# A helical minibinder on a Bacillus DUF2187 domain-containing protein

The surface covered on this DUF2187 domain-containing protein from Bacillus was built from strands and adjoining loops. Aliphatic side chains and a phenylalanine formed its nonpolar part, accompanied by polar and charged residues and the C-terminal tail of the sequence shown. An 84-residue minibinder met this surface with its third and fourth helices and the loop preceding the fourth.

Target sequence: MPKYWSYDINDEVEVNSNAKYGMPSYVGLKGIIIDRINSWQYDYDVLHFTNGEVGRYKESELNLIHKASDTY

Starting binder: MRSLYRLSPEEIRSLRAALAGRPSRRLVERHARRLRRAVREEPDAVSAADRVILRILRPIAPNIDSARLTHGQRELIRARLAAA

In silico complex, binder last:
């Protein structure tokens, strides 16, 4: 089965508490999705606004803040 | 430690104008051209943020009258300007 992604490139997301076991210092950080990953471990690359770092996350570790299609 | 790509005063003006909803075709084209050259010639000096900015800028110049930034793209540009 091909991998399915619920979120799109340029969607704004925030790291939720499901990331606390792998990347606890990133919980609460916002960023934009810059790539969708075809991997067993991760689903997205996220570029974080505040530190300029790219993090890798499963979809369950991210909350959607703004769809790229949203106008506000 | 290597030198990261630095925004010129002209490129800072370009990003500020785009955030204000008044992008300049000339400034966007020059910014994208210089940044694309940097990606090609000194890829290790170009951050992930600037690579994403290049992806934002390239389609704006041909579509300047209908160009719109997403909320996430605007937040990225604001953060990049704050770090400049």
């Amino acid at each position: 089965m091909p991998k399915y992604w619920s979120y799109d490139i340029n969607d704004e997301v925030e790291v939720n508490s499901n990331a606390k076991y792998g990347m606890p210092s990133y919980v609460g950080l916002k960023g934009i999705i810059i790539d969708r990953i075809n991997s067993w471990q991760y689903d997205y690359d996220v570029l974080h606004f505040t530190n300029g770092e790219v993090g890798r996350y499963k979809e369950s570790e991210l909350n959607l803040i703004h769809k790229a299609s949203d106008t506000y | 430690m290597r030198s990261l790509y630095r925004l010129s005063p002209e490129e800072i003006r370009s990003l500020r104008a785009a955030l204000a909803g008044r992008p300049s075709r000339r400034l966007v084209e020059r910014h994208a051209r210089r940044l694309r050259r940097a990606v090609r010639e000194e890829p290790d000096a170009v951050s992930a943020a600037d690579r994403v900015i290049l992806r934002i800028l390239r389609p704006i110049a041909p579509n300047i009258d209908s160009a719109r930034l997403t909320h996430g793209q605007r937040e990225l540009i604001r953060a990049r300007l704050a770090a400049a």

All structures, and every gain or loss in binding, were computed predictions that no experiment checked. Each variant carried mutations in the binder and was compared with the baseline, the best design up to that point.

## Ala48→Thr/Val52→Thr

In helix 3, Ala48 grazed target Leu47 and Val54, while Val52 rested against target Ile34 and Leu47. With threonine at both positions, the modelled interface improved, and this variant became the baseline. Thr48 packed against target Leu47 and Val54, whereas Thr52 kept only Leu47. The larger side chain at 48 probably filled space that alanine had left, although neither mutation was tested alone.

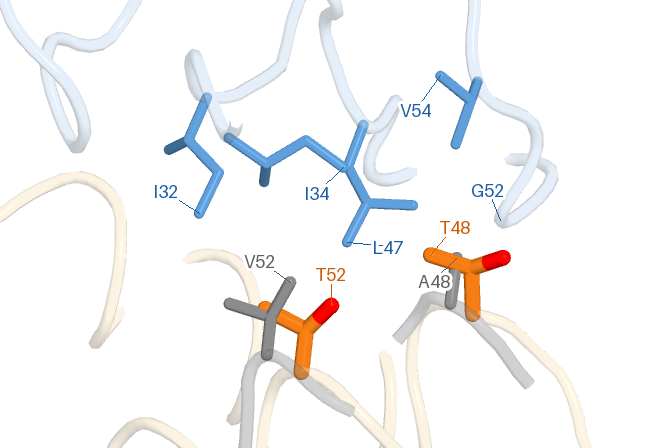
Ala48→Thr/Val52→Thr beside target Ile34, Leu47 and Val54, with old side chains gray, new ones orange and target residues blue. In every panel, a dashed line is a polar contact in that particular model; the text counts only contacts that most of the models share.

## His71→Asn/Glu75→Ser

His71, in helix 4, hydrogen-bonded to target Glu12 and lay against target His66 and Tyr72; Glu75 touched target Phe49. Shortening both was predicted to be severely damaging. The binder could no longer be placed reliably, perhaps because asparagine and serine offered too little surface to the target's rings.

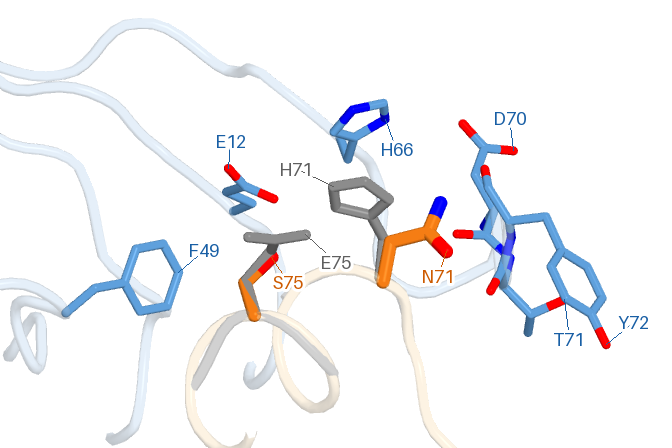
His71→Asn/Glu75→Ser superimposed on the baseline pose, near target Glu12, Phe49, His66 and Tyr72.

## Thr70→Asp/Gln73→Phe

Loop residue Thr70 contacted target Ala68, and Gln73 of helix 4 hydrogen-bonded to target Asn10. The modelled interface deteriorated sharply when they became aspartate and phenylalanine, leaving no dependable binding geometry. A phenyl ring cannot reproduce an amide's hydrogen bond, and the new carboxylate may have been costly to shield from water.

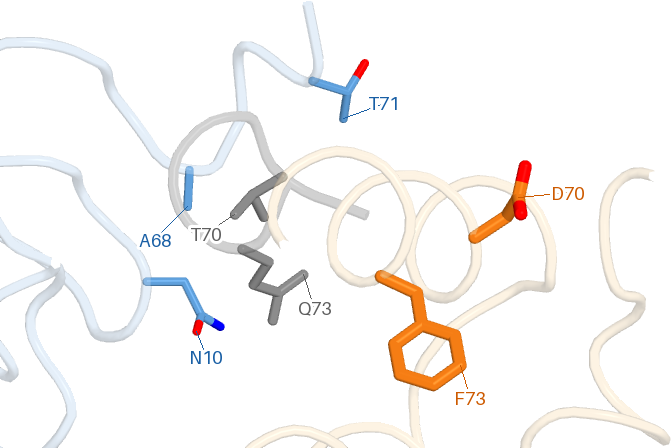
Thr70→Asp/Gln73→Phe overlaid on the baseline pose, with target Asn10, Ala68 and Thr71.

## Ala49→Leu/Thr70→Val

Ala49 of helix 3 sat against target Leu47, and Thr70 against target Ala68. Introducing leucine and valine was computed to be highly unfavorable, and the binder's position became uncertain. Valine has threonine's shape without its hydroxyl, so lost polarity at 70 was one possible cause and added bulk at 49 another.

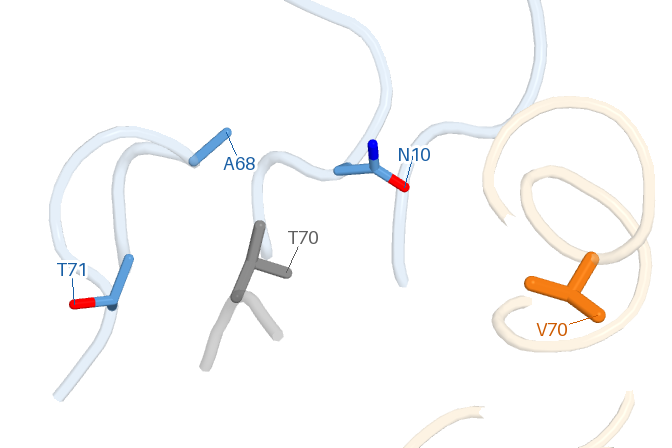
Thr70→Val mapped onto the baseline pose, beside target Asn10, Ala68 and Thr71.

## Thr48→Val/Thr52→Pro

Both helix 3 threonines touched target Leu47, and Thr48 also reached target Val54. Valine and proline in their place were predicted to be very damaging, with no trustworthy arrangement of the complex. Proline lacks a backbone amide hydrogen and may have distorted the helix, though a contribution from valine could not be excluded.

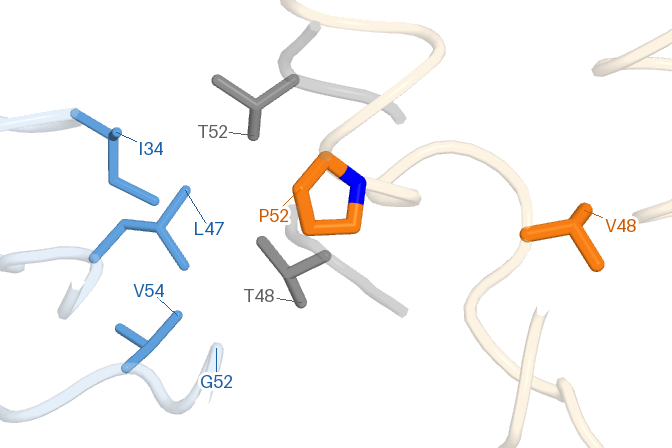
Thr48→Val/Thr52→Pro superimposed on the baseline pose, with target Ile34, Leu47 and Val54.

## Ala49→Phe/Ser66→Ala

Ala49 contacted target Leu47, while loop residue Ser66 had no lasting partner on the target. This pair of mutations was computed to be strongly unfavorable. No reliable contacts could be assigned, but a phenyl ring may have been hard to accommodate where a methyl group had sufficed.

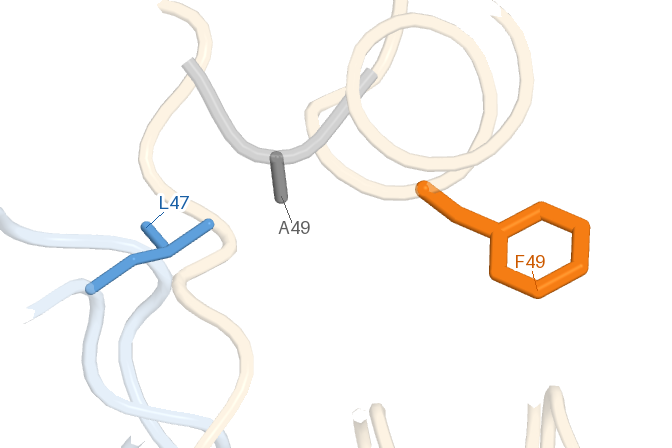
Ala49→Phe overlaid on the baseline pose, next to target Leu47.

## Gly72→Ala/Glu75→Arg

In helix 4, Gly72 only brushed target Asn10, Glu12, Ile32 and Phe49, and Glu75 leaned on that same phenylalanine. With alanine and arginine, the modelled interface improved greatly, and both were carried forward.

Ala72 packed against target Glu12 and Ile32. Arg75 kept the phenylalanine contact and formed a salt bridge with target Glu12, which lost its hydrogen bond to binder His71. A gap-filling, helix-favoring alanine and a complementary charge together seemed to outweigh both that loss and the arginine's proximity to positively charged target Lys30.

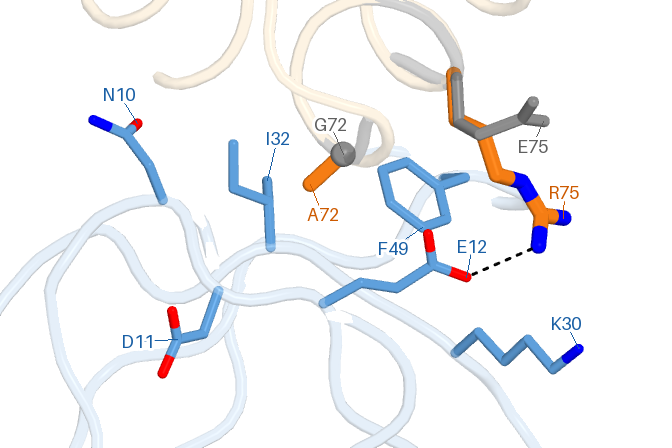
Gly72→Ala/Glu75→Arg among target Glu12, Lys30, Ile32 and Phe49.

## Ala72→Phe/Arg75→Asn

Ala72 lay against target Glu12 and Ile32, and Arg75 paired with that glutamate. Exchanging them for phenylalanine and asparagine was predicted to be severely damaging, and no well-defined complex emerged. The ring probably crowded a tight site, while the short, neutral amide could not form a salt bridge.

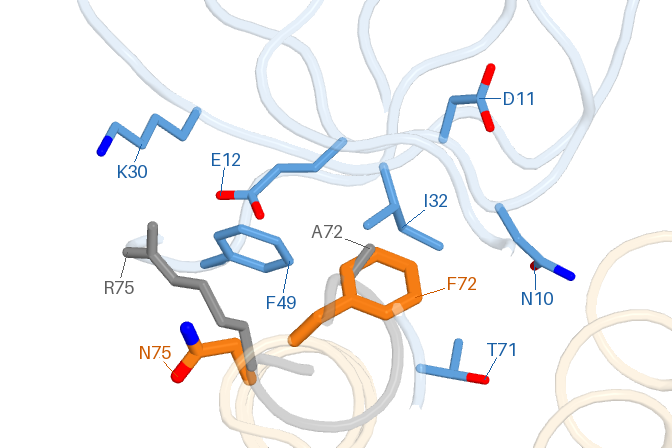
Ala72→Phe/Arg75→Asn with target Glu12, Ile32 and Phe49.

## Arg13→Glu/Thr70→Ser

Arg13, in helix 1, made no persistent contact with the target; Thr70 touched target Ala68. The combination of glutamate and serine was predicted to be advantageous and entered the baseline.

Ser70 retained the alanine contact and hydrogen-bonded to the backbone of target Asn10. Elsewhere, binder Leu69 gained a main-chain hydrogen bond with target Tyr72, binder His71 reached target Asp70, and binder Arg55 recovered its original hydrogen bond to the backbone of target Ile34. The smaller serine may have let the loop settle, but Glu13, though lacking a stable target contact, could have acted indirectly.

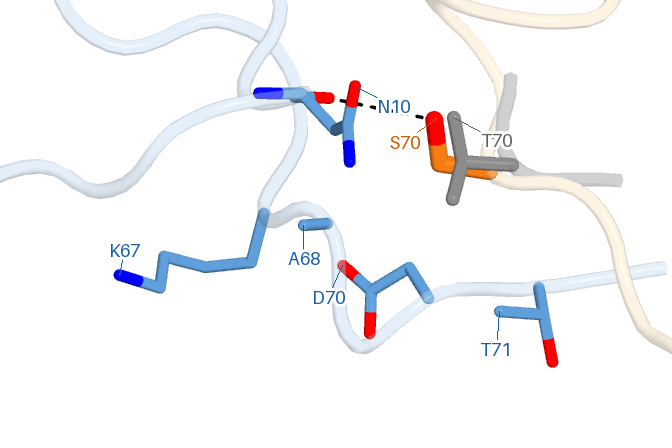
Thr70→Ser near target Asn10, Ala68 and Asp70.

## His71→Tyr/Gln73→Leu

His71 nestled among target His66, Asp70 and Tyr72, and Gln73 hydrogen-bonded to target Asn10. On mutation to tyrosine and leucine, the modelled interface deteriorated greatly and its geometry became unreliable. Leucine's side chain cannot hydrogen-bond, and tyrosine may have been too long for the histidine's niche.

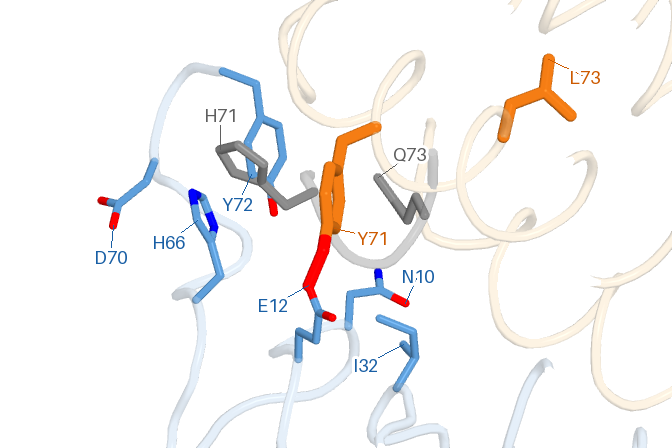
His71→Tyr/Gln73→Leu with target Asn10, His66, Asp70 and Tyr72.

## Ala49→Tyr/Arg75→Ile

By this stage Ala49 only skimmed target Leu47, while Arg75 engaged target Glu12 and Phe49. The variant bearing tyrosine and isoleucine was computed to be strongly unfavorable.

Tyr49 packed against target Leu47 and Gly52, and Ile75 touched target Phe49, but the salt bridge was gone. Binder Thr52 replaced Thr48 against target Leu47, and binder His71 again bonded to target Glu12. In the binder's loop, Arg68 lost its contact with target Thr71, and Leu69 its bond with target Tyr72. The new contacts apparently could not repay the lost charge pair and loop anchoring.

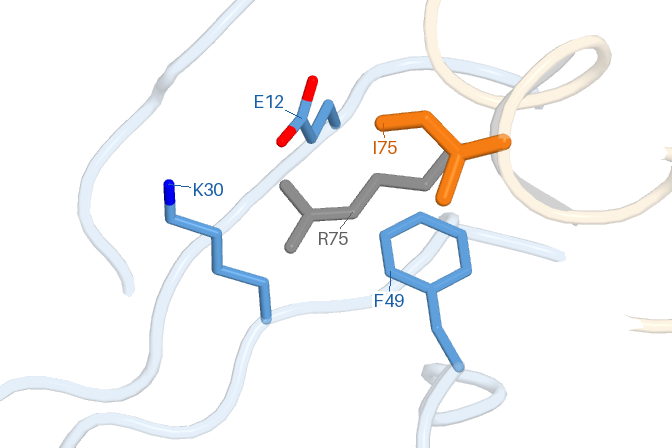
Arg75→Ile beside target Glu12, Lys30 and Phe49.

## Ser70→Lys/Ala79→Val

Ser70 bonded to the backbone of target Asn10 and touched target Ala68; Ala79, in helix 4, scarcely reached target Phe49. Lysine and valine here were predicted to be highly damaging, and the binder found no convincing placement. A long, charged chain was probably a poor substitute for the small hydroxyl, and β-branched valine may have weakened the helix.

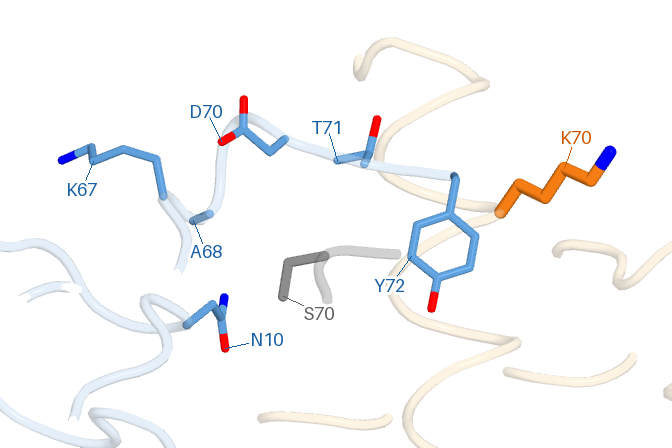
Ser70→Lys mapped onto the baseline pose, with target Asn10, Lys67 and Ala68.

## Ala72→Leu/Arg75→Gly

Ala72 and Arg75 both contacted target Glu12, and also touched target Ile32 and Phe49, respectively. With leucine and glycine, the modelled interface deteriorated drastically, leaving the binding mode unresolved. Leucine may have overfilled the site, while glycine removed the entire arginine side chain and probably loosened the helix.

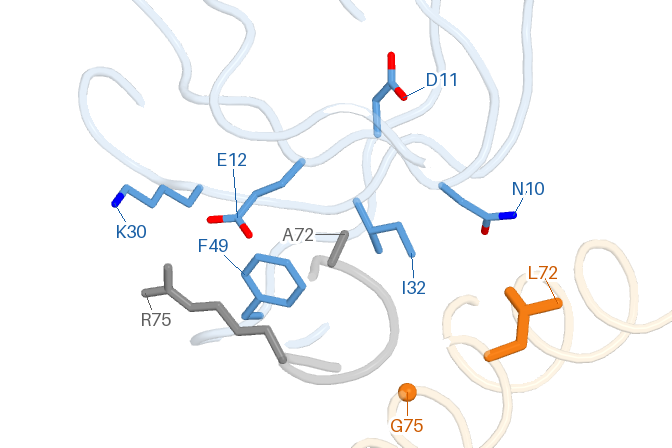
Ala72→Leu/Arg75→Gly overlaid on the baseline pose, near target Glu12, Ile32 and Phe49.

## Arg55→Lys/Leu69→Phe

Arg55 of helix 3 hydrogen-bonded to the backbone of target Ile34, and Leu69 paired its main chain with that of target Tyr72. Lysine and phenylalanine were predicted to be tolerated, with essentially no change, and the baseline was retained. Lys55 held no regular contact, suggesting that the arginine's bond was dispensable. Phe69 preserved the main-chain bond, which requires no particular side-chain group.

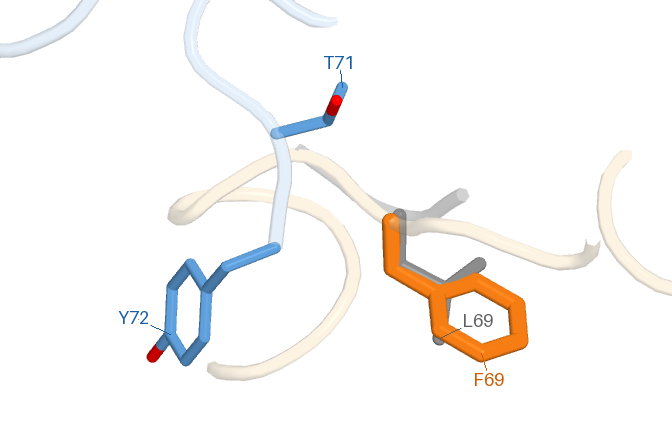
Leu69→Phe alongside target Thr71 and Tyr72.

## Gln73→His/Arg75→Met

Gln73 and Arg75 supplied polar links to target Asn10 and Glu12, respectively. Their replacement by histidine and methionine was computed to be very unfavorable, and no credible pose remained. Methionine offers length without charge, and the stiffer histidine may have missed the geometry of glutamine's hydrogen bond.

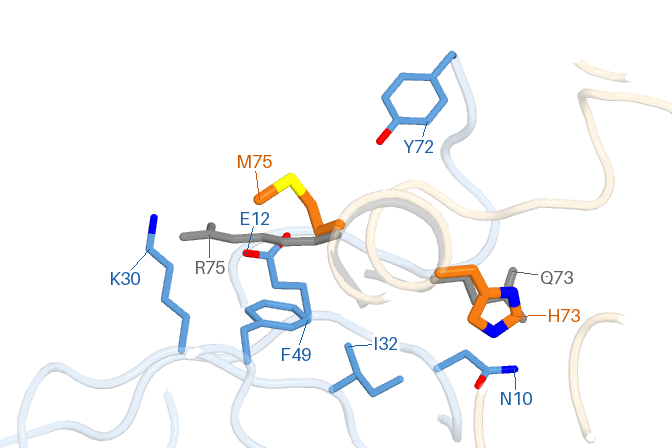
Gln73→His/Arg75→Met among target Asn10, Glu12 and Phe49.

## Ala72→Lys/Arg78→Tyr

Ala72 abutted target Glu12 and Ile32, whereas Arg78, further along helix 4, lightly touched target Tyr72. Lysine and tyrosine together were predicted to be severely damaging, and the complex was too uncertain for contacts to be read. Although lysine could in principle pair with the glutamate, size probably mattered more at 72, as with phenylalanine and leucine.

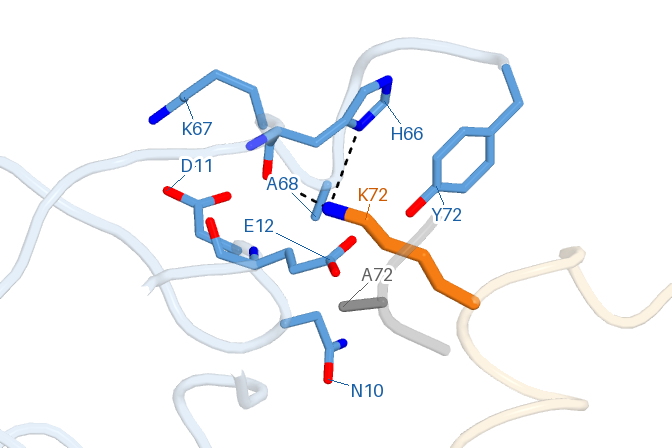
Ala72→Lys with target Asn10, Asp11, Glu12 and His66.

## The resulting design

The best design combined Arg13→Glu/Ala48→Thr/Val52→Thr/Thr70→Ser/Gly72→Ala/Glu75→Arg. Its modelled interface improved greatly over the starting one and was predicted with confidence.

Final binder: MRSLYRLSPEEIESLRAALAGRPSRRLVERHARRLRRAVREEPDAVSTADRTILRILRPIAPNIDSARLSHAQRRLIRARLAAA

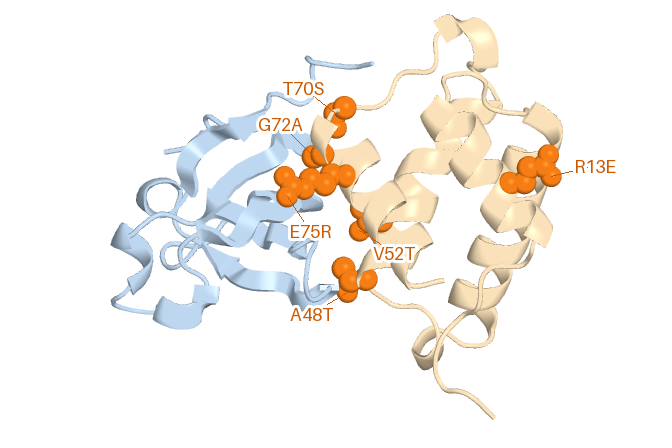
The whole final complex, with the target pale blue, the binder pale orange and side chains that differ from the start as orange spheres.

## What the target asked of a binder

The predictions favored an interface centred on binder residues 68–76. Position 70 suited a small hydroxyl able to reach the backbone of target Asn10, and position 72 a methyl group against target Glu12 and Ile32. Histidine was preferred at 71, against the target's tail, and glutamine at 73, bonded to target Asn10. At 75, arginine offered both charge for target Glu12 and length for target Phe49.

Binder Arg68, Leu69 and Arg74 held the tail, the latter two through hydrogen bonds to the backbone of target Tyr72. Binder Thr48, Thr52 and Leu76 covered the nonpolar patch of target Ile34, Leu47, Phe49 and Val54 with modestly sized side chains. Binder positions 55 and 69 allowed some latitude.

The predictions disfavored variants with bulk at binder positions 49 or 72, proline at 52, no hydroxyl at 70, replacements of His71 or Gln73, or a neutral residue at 75. Because mutations always came in pairs, each preference at a single position remained an inference.